The target was a ribosomal-protein-L7/L12-serine acetyltransferase from Oceanospirillales, possibly a single domain of it. Its site combined a hydrophobic loop, a tryptophan-bearing helix, and strands and loops carrying polar and charged side chains.

Target sequence: MIELRDFIHDDAQTLQRLANNPKVSRYLVDIFPYPYTDTDAEWWITTGSKQGITKVILHNGEFVGSVAAVRRTHEQRHMASVGYWLGEPFWGQGIAATALQQLTEEVFATTDIQKLSAGVFSPNTASMRVLEKAGYHREAILKKAILKPEGLLDEHIFVRFRDM

Starting minibinder, 70 residues: MTAKEEARELMRKYSQEGKLSEEEKKRLLELLKYLIDEGQLSQHEVDPLYGMGFIPREVLEEADYYIQRR

In silico complex, binder last:
Amino acid sequence: MIELRDFIHDDAQTLQRLANNPKVSRYLVDIFPYPYTDTDAEWWITTGSKQGITKVILHNGEFVGSVAAVRRTHEQRHMASVGYWLGEPFWGQGIAATALQQLTEEVFATTDIQKLSAGVFSPNTASMRVLEKAGYHREAILKKAILKPEGLLDEHIFVRFRDM
Amino acid sequence: MTAKEEARELMRKYSQEGKLSEEEKKRLLELLKYLIDEGQLSQHEVDPLYGMGFIPREVLEEADYYIQRR
């Protein structure tokens, strides 16, 4: 049973524990601050999680990760970037695809956003499968677009349009 | 200190103190632009930094503007 809800104050300890894992945080963004502290979690819950559509992923009532949509600005304000993370123990169980489907439906039901977008770097075929299972399709491959410590990577752009 | 290390320090300060000075916001933006230009940071990485509370709204808006004009 996968459900989404807003962050609440009592989530702080679980958030800190799950996010303070370099395998999780570095997989999100390689400049993500580490260690992830109690102060970071309190800031997130009181302020950061209110800056867009950001949800706790519940699996059978347990907080296992988060999904979010961040509205873009200026000429792209009709778009949002989407992302997710799961605590390491919860990887490989099909949770992320279901959560992302539910987030997508909520974004289209509650906003005027027309296009959702996610970027996946070329080695990460698991995230590409998550996006495909959530109804996203590959719109572009930006060849050799990103330089990471492991080398030059392609960025695959996955999208989902309102009314599709 | 590398551009990534300096950016992390400013983002850490923001997430813990709830604010950056005008000079610190300007510096963070310069670092993000540098990382984007070097191909080390994509737009799909900048947006979650805002969404996770590590960069101020003003910095996101300026970074978005920069990316959109490239």

All structures and binding outcomes described here were computed, not measured. Each variant was built on the best design so far, called the baseline, and compared with it. Mutated residues always belong to the binder, and their contact partners to the target.

The first variant combined Arg12 to Tyr, Gly39 to Met and Ser42 to Leu. Arg12, in helix 1, had formed a salt bridge with target Asp40, while loop residues Gly39 and Ser42 had hydrogen-bonded to target Leu147 and Glu155, respectively. Predicted binding worsened sharply. No reliable complex emerged, so no single mutation could be blamed.

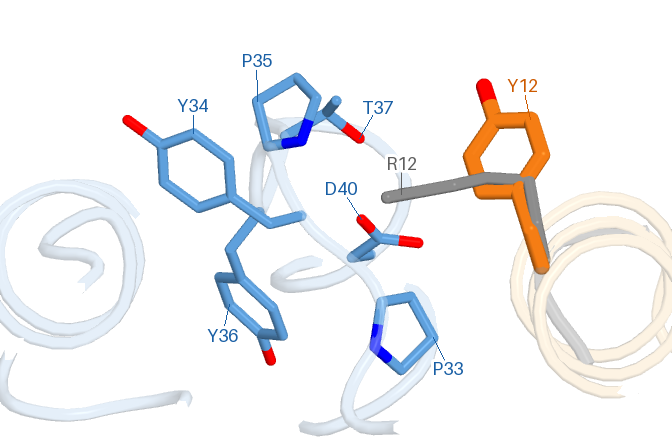
Arg12 to Tyr near target Pro35 and Asp40, with the old side chain gray, the new one orange and target residues blue. Here and below, any dashes link polar atoms that lie close in one sampled model; the text follows the consensus of the predictions, so the two can differ.

Arg12 to Val came with Gly18 to Phe, at a loop position that had only grazed target Trp43. The binder was predicted to grip more loosely than the baseline. Val12 rested on target Pro33, and Phe18 on Thr39 and Trp43. This nonpolar contact may not have repaid the loss of arginine's salt bridge and its hydrogen bond to the target's Pro35 backbone.

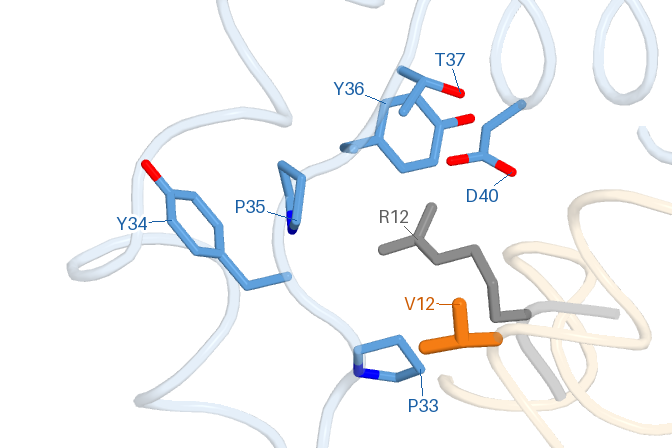
Arg12 to Val, with target Pro33, Pro35 and Asp40.

Ser15 to Glu, His44 to Ser and Gly53 to Val followed. Ser15 had hydrogen-bonded to target Asp40, the Gly53 backbone to Trp43, and His44, in helix 3, to Arg72, Ser117 and Glu155. The variant was predicted to bind far less strongly and could not be placed with confidence. Losing the histidine's network or setting an acid beside Asp40 could each have contributed.

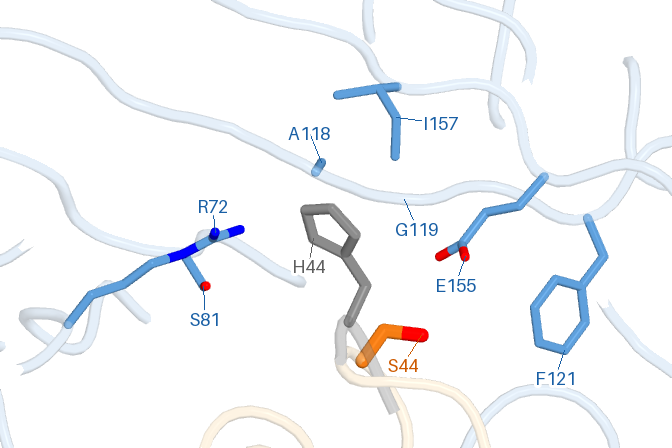
His44 to Ser, with target Arg72, Gly119 and Glu155.

Leu41 to Phe and Ser42 to Val altered loop residues that had contacted target Ile31 and Glu155, respectively. With these mutations, much weaker binding was expected, and no dependable pose formed. As in the first variant, a bulkier residue at position 42 may have fitted poorly.

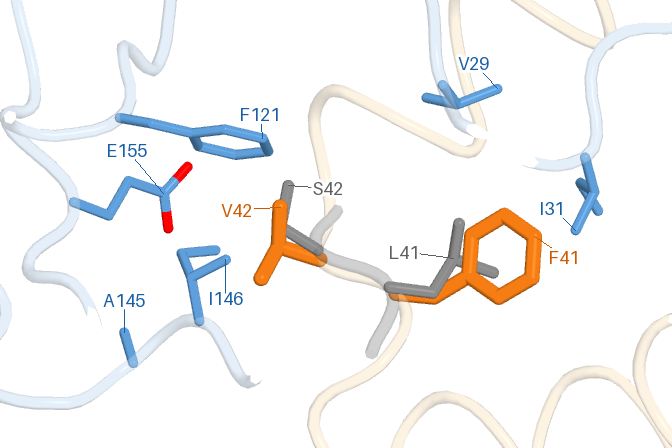
Leu41 to Phe and Ser42 to Val, with target Ile31, Phe121 and Glu155.

Leu49 to Tyr changed a helix 3 residue that had lain against target Val29 and Ile31. Computed binding worsened greatly, leaving no credible complex. The longer, rigid phenol was probably hard to accommodate against this hydrophobic loop.

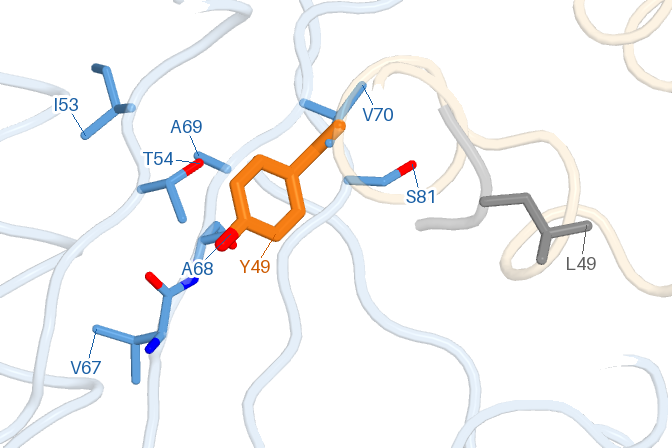
Leu49 to Tyr, shown with target Ala68, Val70 and Ser81.

Ser15 to Thr was paired with Tyr50 to Phe. Ser15 had bonded to target Asp40, while Tyr50, in helix 3, had hydrogen-bonded to Gln51 and touched Val70. The predicted grip tightened, and this variant became the baseline. Thr15 kept its bond and added contact with target Trp43, while Phe50 settled against Leu28 and Gly83. Either the added methyl or the removed hydroxyl could have improved nonpolar packing.

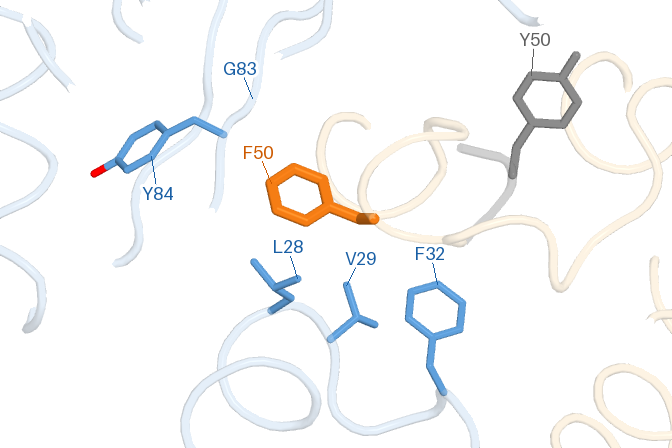
Tyr50 to Phe, with target Leu28, Phe32 and Gly83.

Gly39 to Leu, His44 to Leu and Leu49 to His came next. Gly39 had bonded to the target's Leu147 backbone, His44 had held its polar network, and Leu49 in this baseline had touched target Ala68, Gly83 and Tyr84. Modelled binding was far weaker, with no trustworthy pose. Removing hydrogen-bonding groups at position 44 and adding polarity at 49 were both plausible causes.

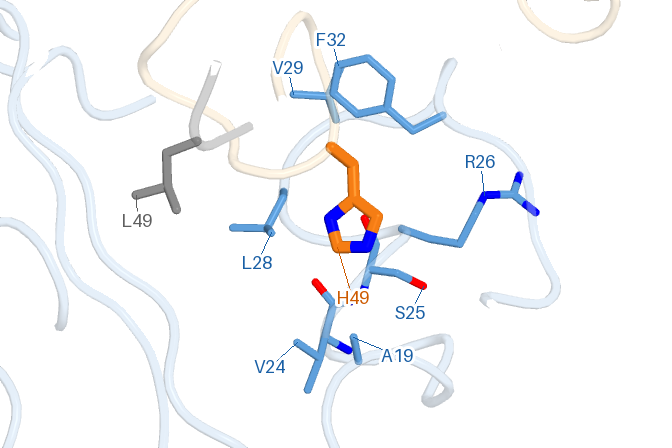
Leu49 to His, shown with target Leu28, Val29 and Phe32.

Gln43 to Tyr and His44 to Asn changed neighbors in helix 3. Both had hydrogen-bonded to target Arg72, and Gln43 also to Gln76. The mutated binder was expected to bind less strongly. Tyr43 merely leaned on Arg72, and Asn44 kept the bond to target Glu155 but lost those to Arg72 and Ser117. The thinner polar network probably explained the decline.

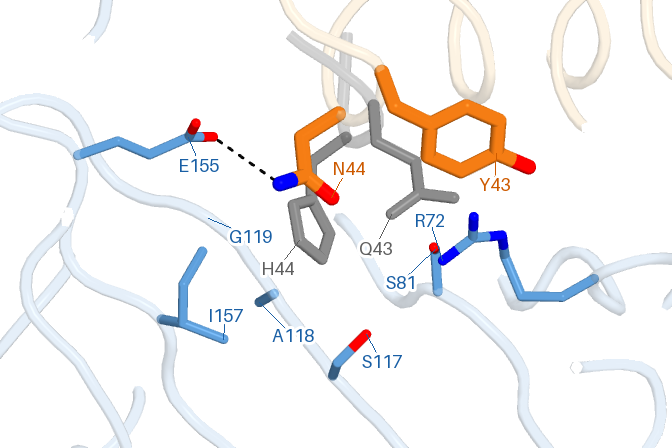
Gln43 to Tyr and His44 to Asn, with target Arg72, Ser117 and Glu155.

Leu29 to Phe in helix 2 accompanied Leu60 to Phe and Asp64 to Gln in helix 4. Leu29 had made no lasting contact, Leu60 had brushed target Gln51, and Asp64 had hydrogen-bonded to Thr73. Predicted binding improved, and all three were carried forward. Gln64 lay against target Arg72, Phe60 skimmed Val70, Arg71 and Thr73, and Phe29 stayed off the interface. These contacts did not clearly explain the gain.

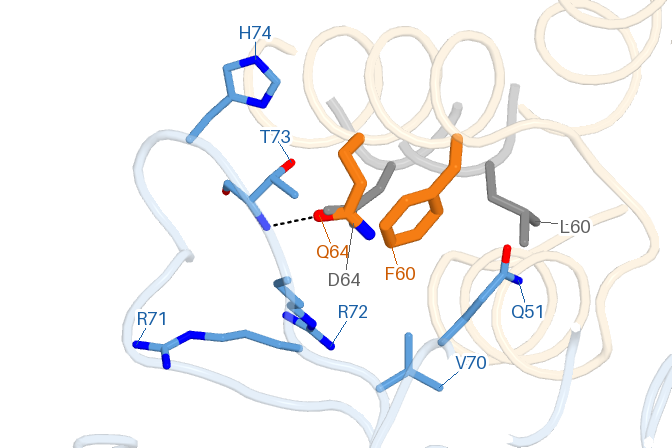
Leu60 to Phe and Asp64 to Gln, with target Val70, Arg72 and Thr73.

Pro48 to Ala replaced a helix 3 residue that had rested on target Val29. The binder was predicted to grip more tightly and became the baseline. Ala48 scarcely reached Val29, and the bonds from Ser42 to target Glu155 and from Gln43 to Arg72 disappeared. The benefit may instead have been conformational, since alanine suits a helix better than proline does.

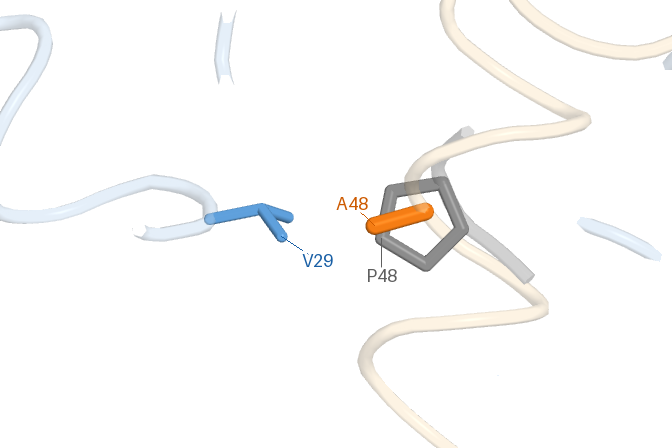
Pro48 to Ala beside target Val29.

Tyr14 to Leu was combined with Asp47 to Phe. Tyr14, in helix 1, had touched target Trp43, while Asp47, in helix 3, had formed a salt bridge with Arg72 and a hydrogen bond with Ser81. The variant was computed to bind far less strongly. Leu14 still met Trp43, and Phe47 contacted target strand residues including Val70 and Ser81. That packing apparently could not replace the carboxylate's interactions, though Leu14 may have shared the blame.

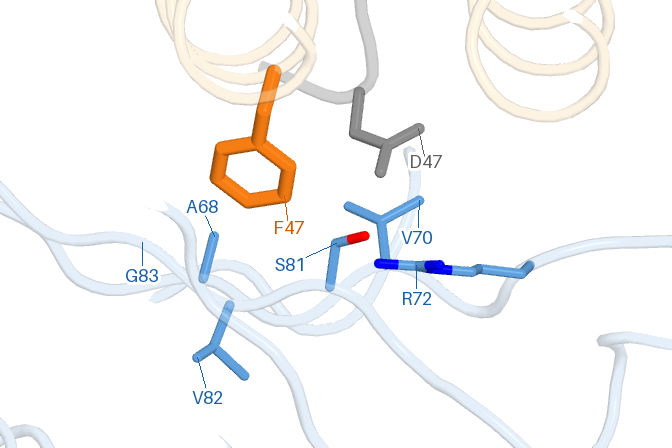
Asp47 to Phe, with target Val70, Arg72 and Ser81.

Ser42 to Tyr and Gln43 to Trp followed. Ser42 had sat against target Phe121, and Gln43 had touched Arg72 and bonded to Gln76. Much weaker binding was expected, and no convincing arrangement was found. Two large rings may have crowded the entry to helix 3.

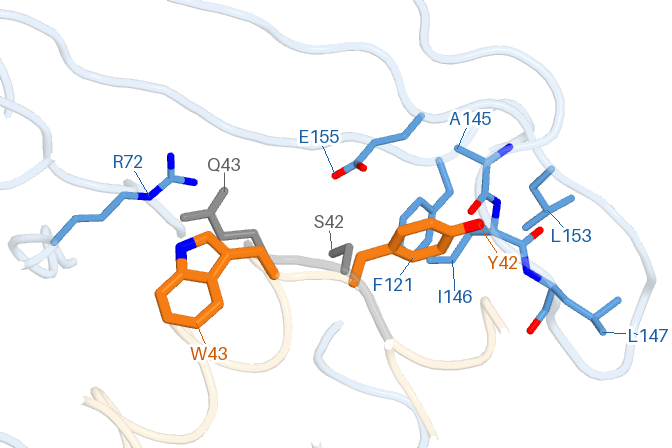
Ser42 to Tyr and Gln43 to Trp, with target Arg72, Phe121 and Glu155.

Gly18 to Ser, Gly39 to Asn and Phe54 to Met all fell in loops. Gly18 had grazed target Trp43, Gly39 had bonded to Leu147, and Phe54 had covered Phe32 and Pro33. Predicted binding roughly held, and the baseline was kept. Ser18 remained peripheral, Asn39 preserved the backbone bond, and Met54 retained Pro33, which probably left the interface little changed.

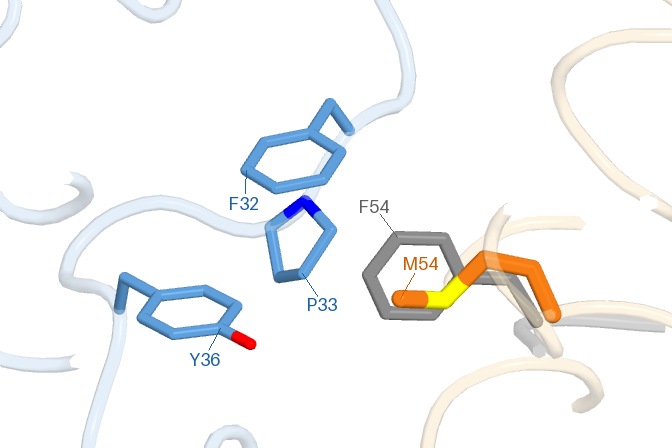
Phe54 to Met, with target Phe32, Pro33 and Tyr36.

Arg8 to Met, Gly51 to Leu and Gln68 to His spanned three helices. Arg8 had hydrogen-bonded to the target backbone at Asp30, and Gln68 at Thr73 and Glu75, while Gly51 had lightly touched Trp44, Gly48 and Val70. The predicted grip was far looser. Met8 contacted target Ile31, Leu51 met Ala68 and Val70, and His68 met Glu75 and Gln76. Lost hydrogen bonds or new bulk at position 51 could have been responsible.

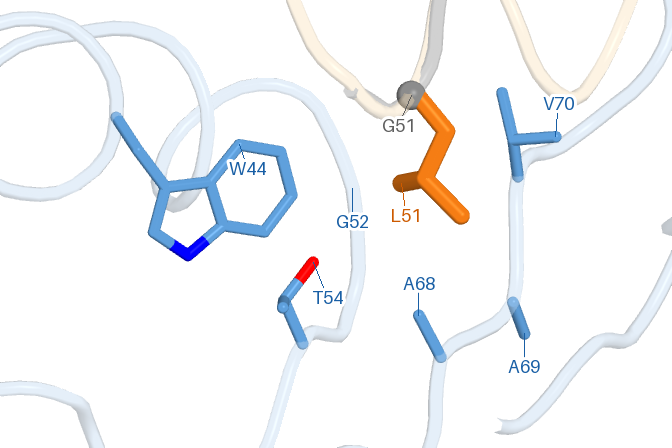
Gly51 to Leu, with target Trp44, Ala68 and Val70.

Met11 to Asn came with Met52 to Phe. Met11, in helix 1, had lain on target Ile31, and Met52, in helix 3, on Phe32 and Trp44. The variant was predicted to bind about as strongly as the baseline and was not adopted. Asn11 nearly lost Ile31, whereas Phe52 added target Leu28, so a loss and a gain may have cancelled.

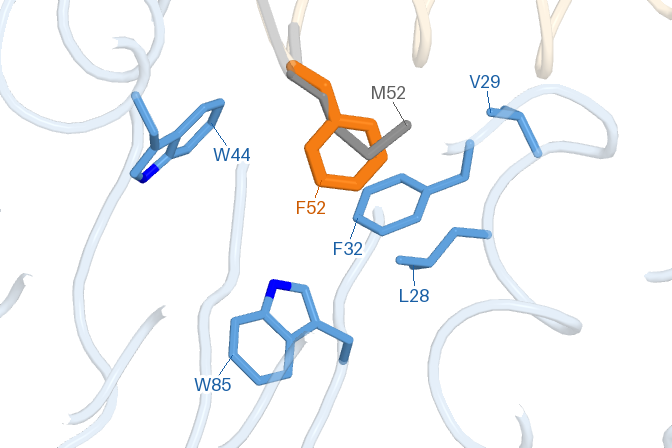
Met52 to Phe, with target Leu28, Phe32 and Trp44.

Tyr14 to Lys and Gln43 to Tyr replaced a ring against target Trp43 and an amide bonded to Gln76. The resulting binder was expected to bind less strongly. Lys14 hardly reached Trp43, and Tyr43 kept only its packing against target Arg72. Both variants containing Tyr43 had declined, although neither isolated it.

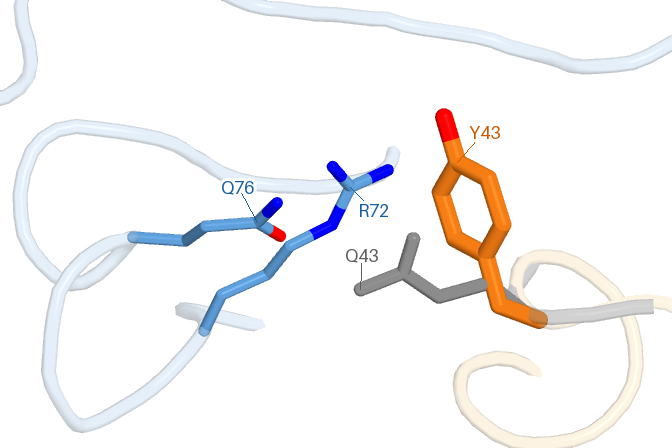
Gln43 to Tyr, with target Arg72 and Gln76.

Leu41 to Ala, Asp47 to Ile and Met52 to Ile were made together. Leu41 had only skirted target Val29, Ile31 and Ile146, Asp47 had engaged Arg72 and Ser81, and Met52 had touched Phe32 and Trp44. Computed binding worsened severely, with no reliable pose. As with Phe47, losing the carboxylate was a likely contributor.

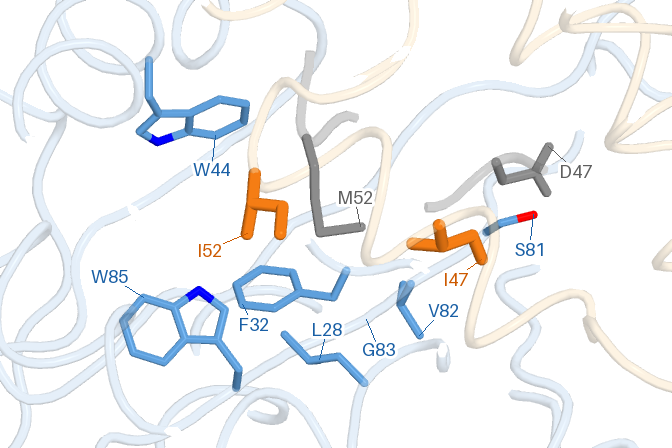
Asp47 to Ile and Met52 to Ile, with target Phe32, Trp44 and Ser81.

Leu41 to Phe, at that lightly engaged loop position, was paired with Glu45 to Met in helix 3. Glu45 had touched target Val29 and Phe121 and formed a salt bridge with Lys148, but lay near the like-charged Asp30. The predicted grip was about unchanged, and the baseline stayed. Phe41 made only glancing contact, and Met45 kept the packing, perhaps trading the salt bridge for relief from repulsion. The tolerance of Phe41 here pointed toward Val42 as the trouble in their earlier pairing.

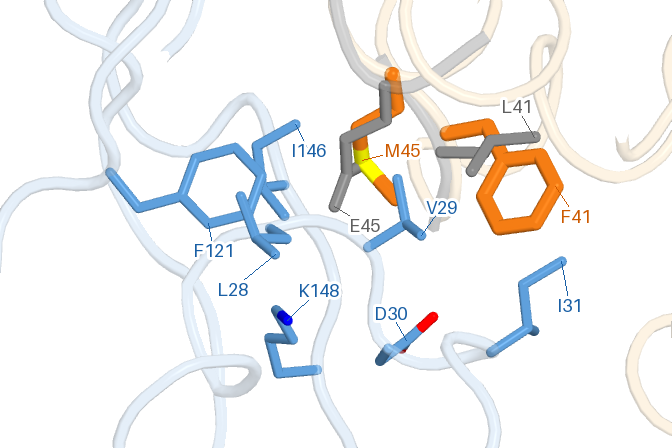
Leu41 to Phe and Glu45 to Met, with target Val29, Asp30, Phe121 and Lys148.

The best design carried Ser15 to Thr, Leu29 to Phe, Pro48 to Ala, Tyr50 to Phe, Leu60 to Phe and Asp64 to Gln. It had a confidently modelled interface and was predicted to bind far better than the start.

Final sequence: MTAKEEARELMRKYTQEGKLSEEEKKRLFELLKYLIDEGQLSQHEVDALFGMGFIPREVFEEAQYYIQRR

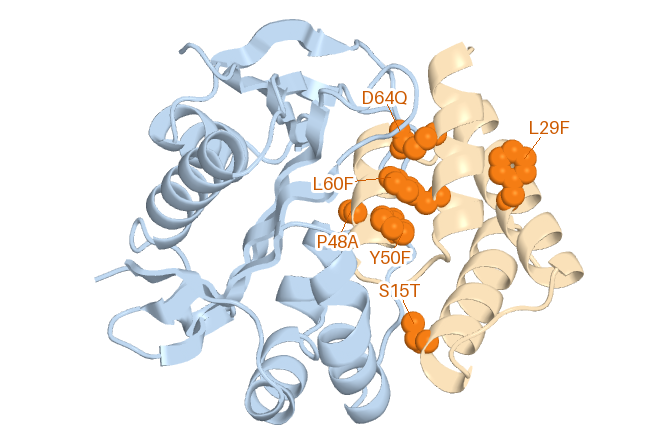
The final complex, with the target pale blue, the binder pale orange and side chains that differ from the start as orange spheres.

The predictions favored a binder whose helix 3 matched both the polar and the hydrophobic parts of the site. On the polar side, that meant Gln43 against target Arg72 and Gln76, His44 bonding to Arg72, Ser117 and Glu155, and Asp47 pairing with Arg72 and Ser81. On the hydrophobic side, it meant Leu49, Phe50 and either Met or Phe at 52, facing target Val29, Ile31, Phe32, Trp44 and Val70. Alanine in place of proline at 48 was the only gain traced to a single mutation.

In helix 1, the favored design used Arg8 to reach the target's Asp30 backbone, Arg12 and Thr15 to hold Asp40, and Tyr14 to cover Trp43. Binder positions 11, 18, 39, 41, 45 and 54 each tolerated a substitution. The predictions disfavored tyrosine at 49 and, on the evidence of combined mutations only, larger side chains at 42 and 51, aromatics at 43, and hydrophobic replacements at 8, 12, 44 and 47.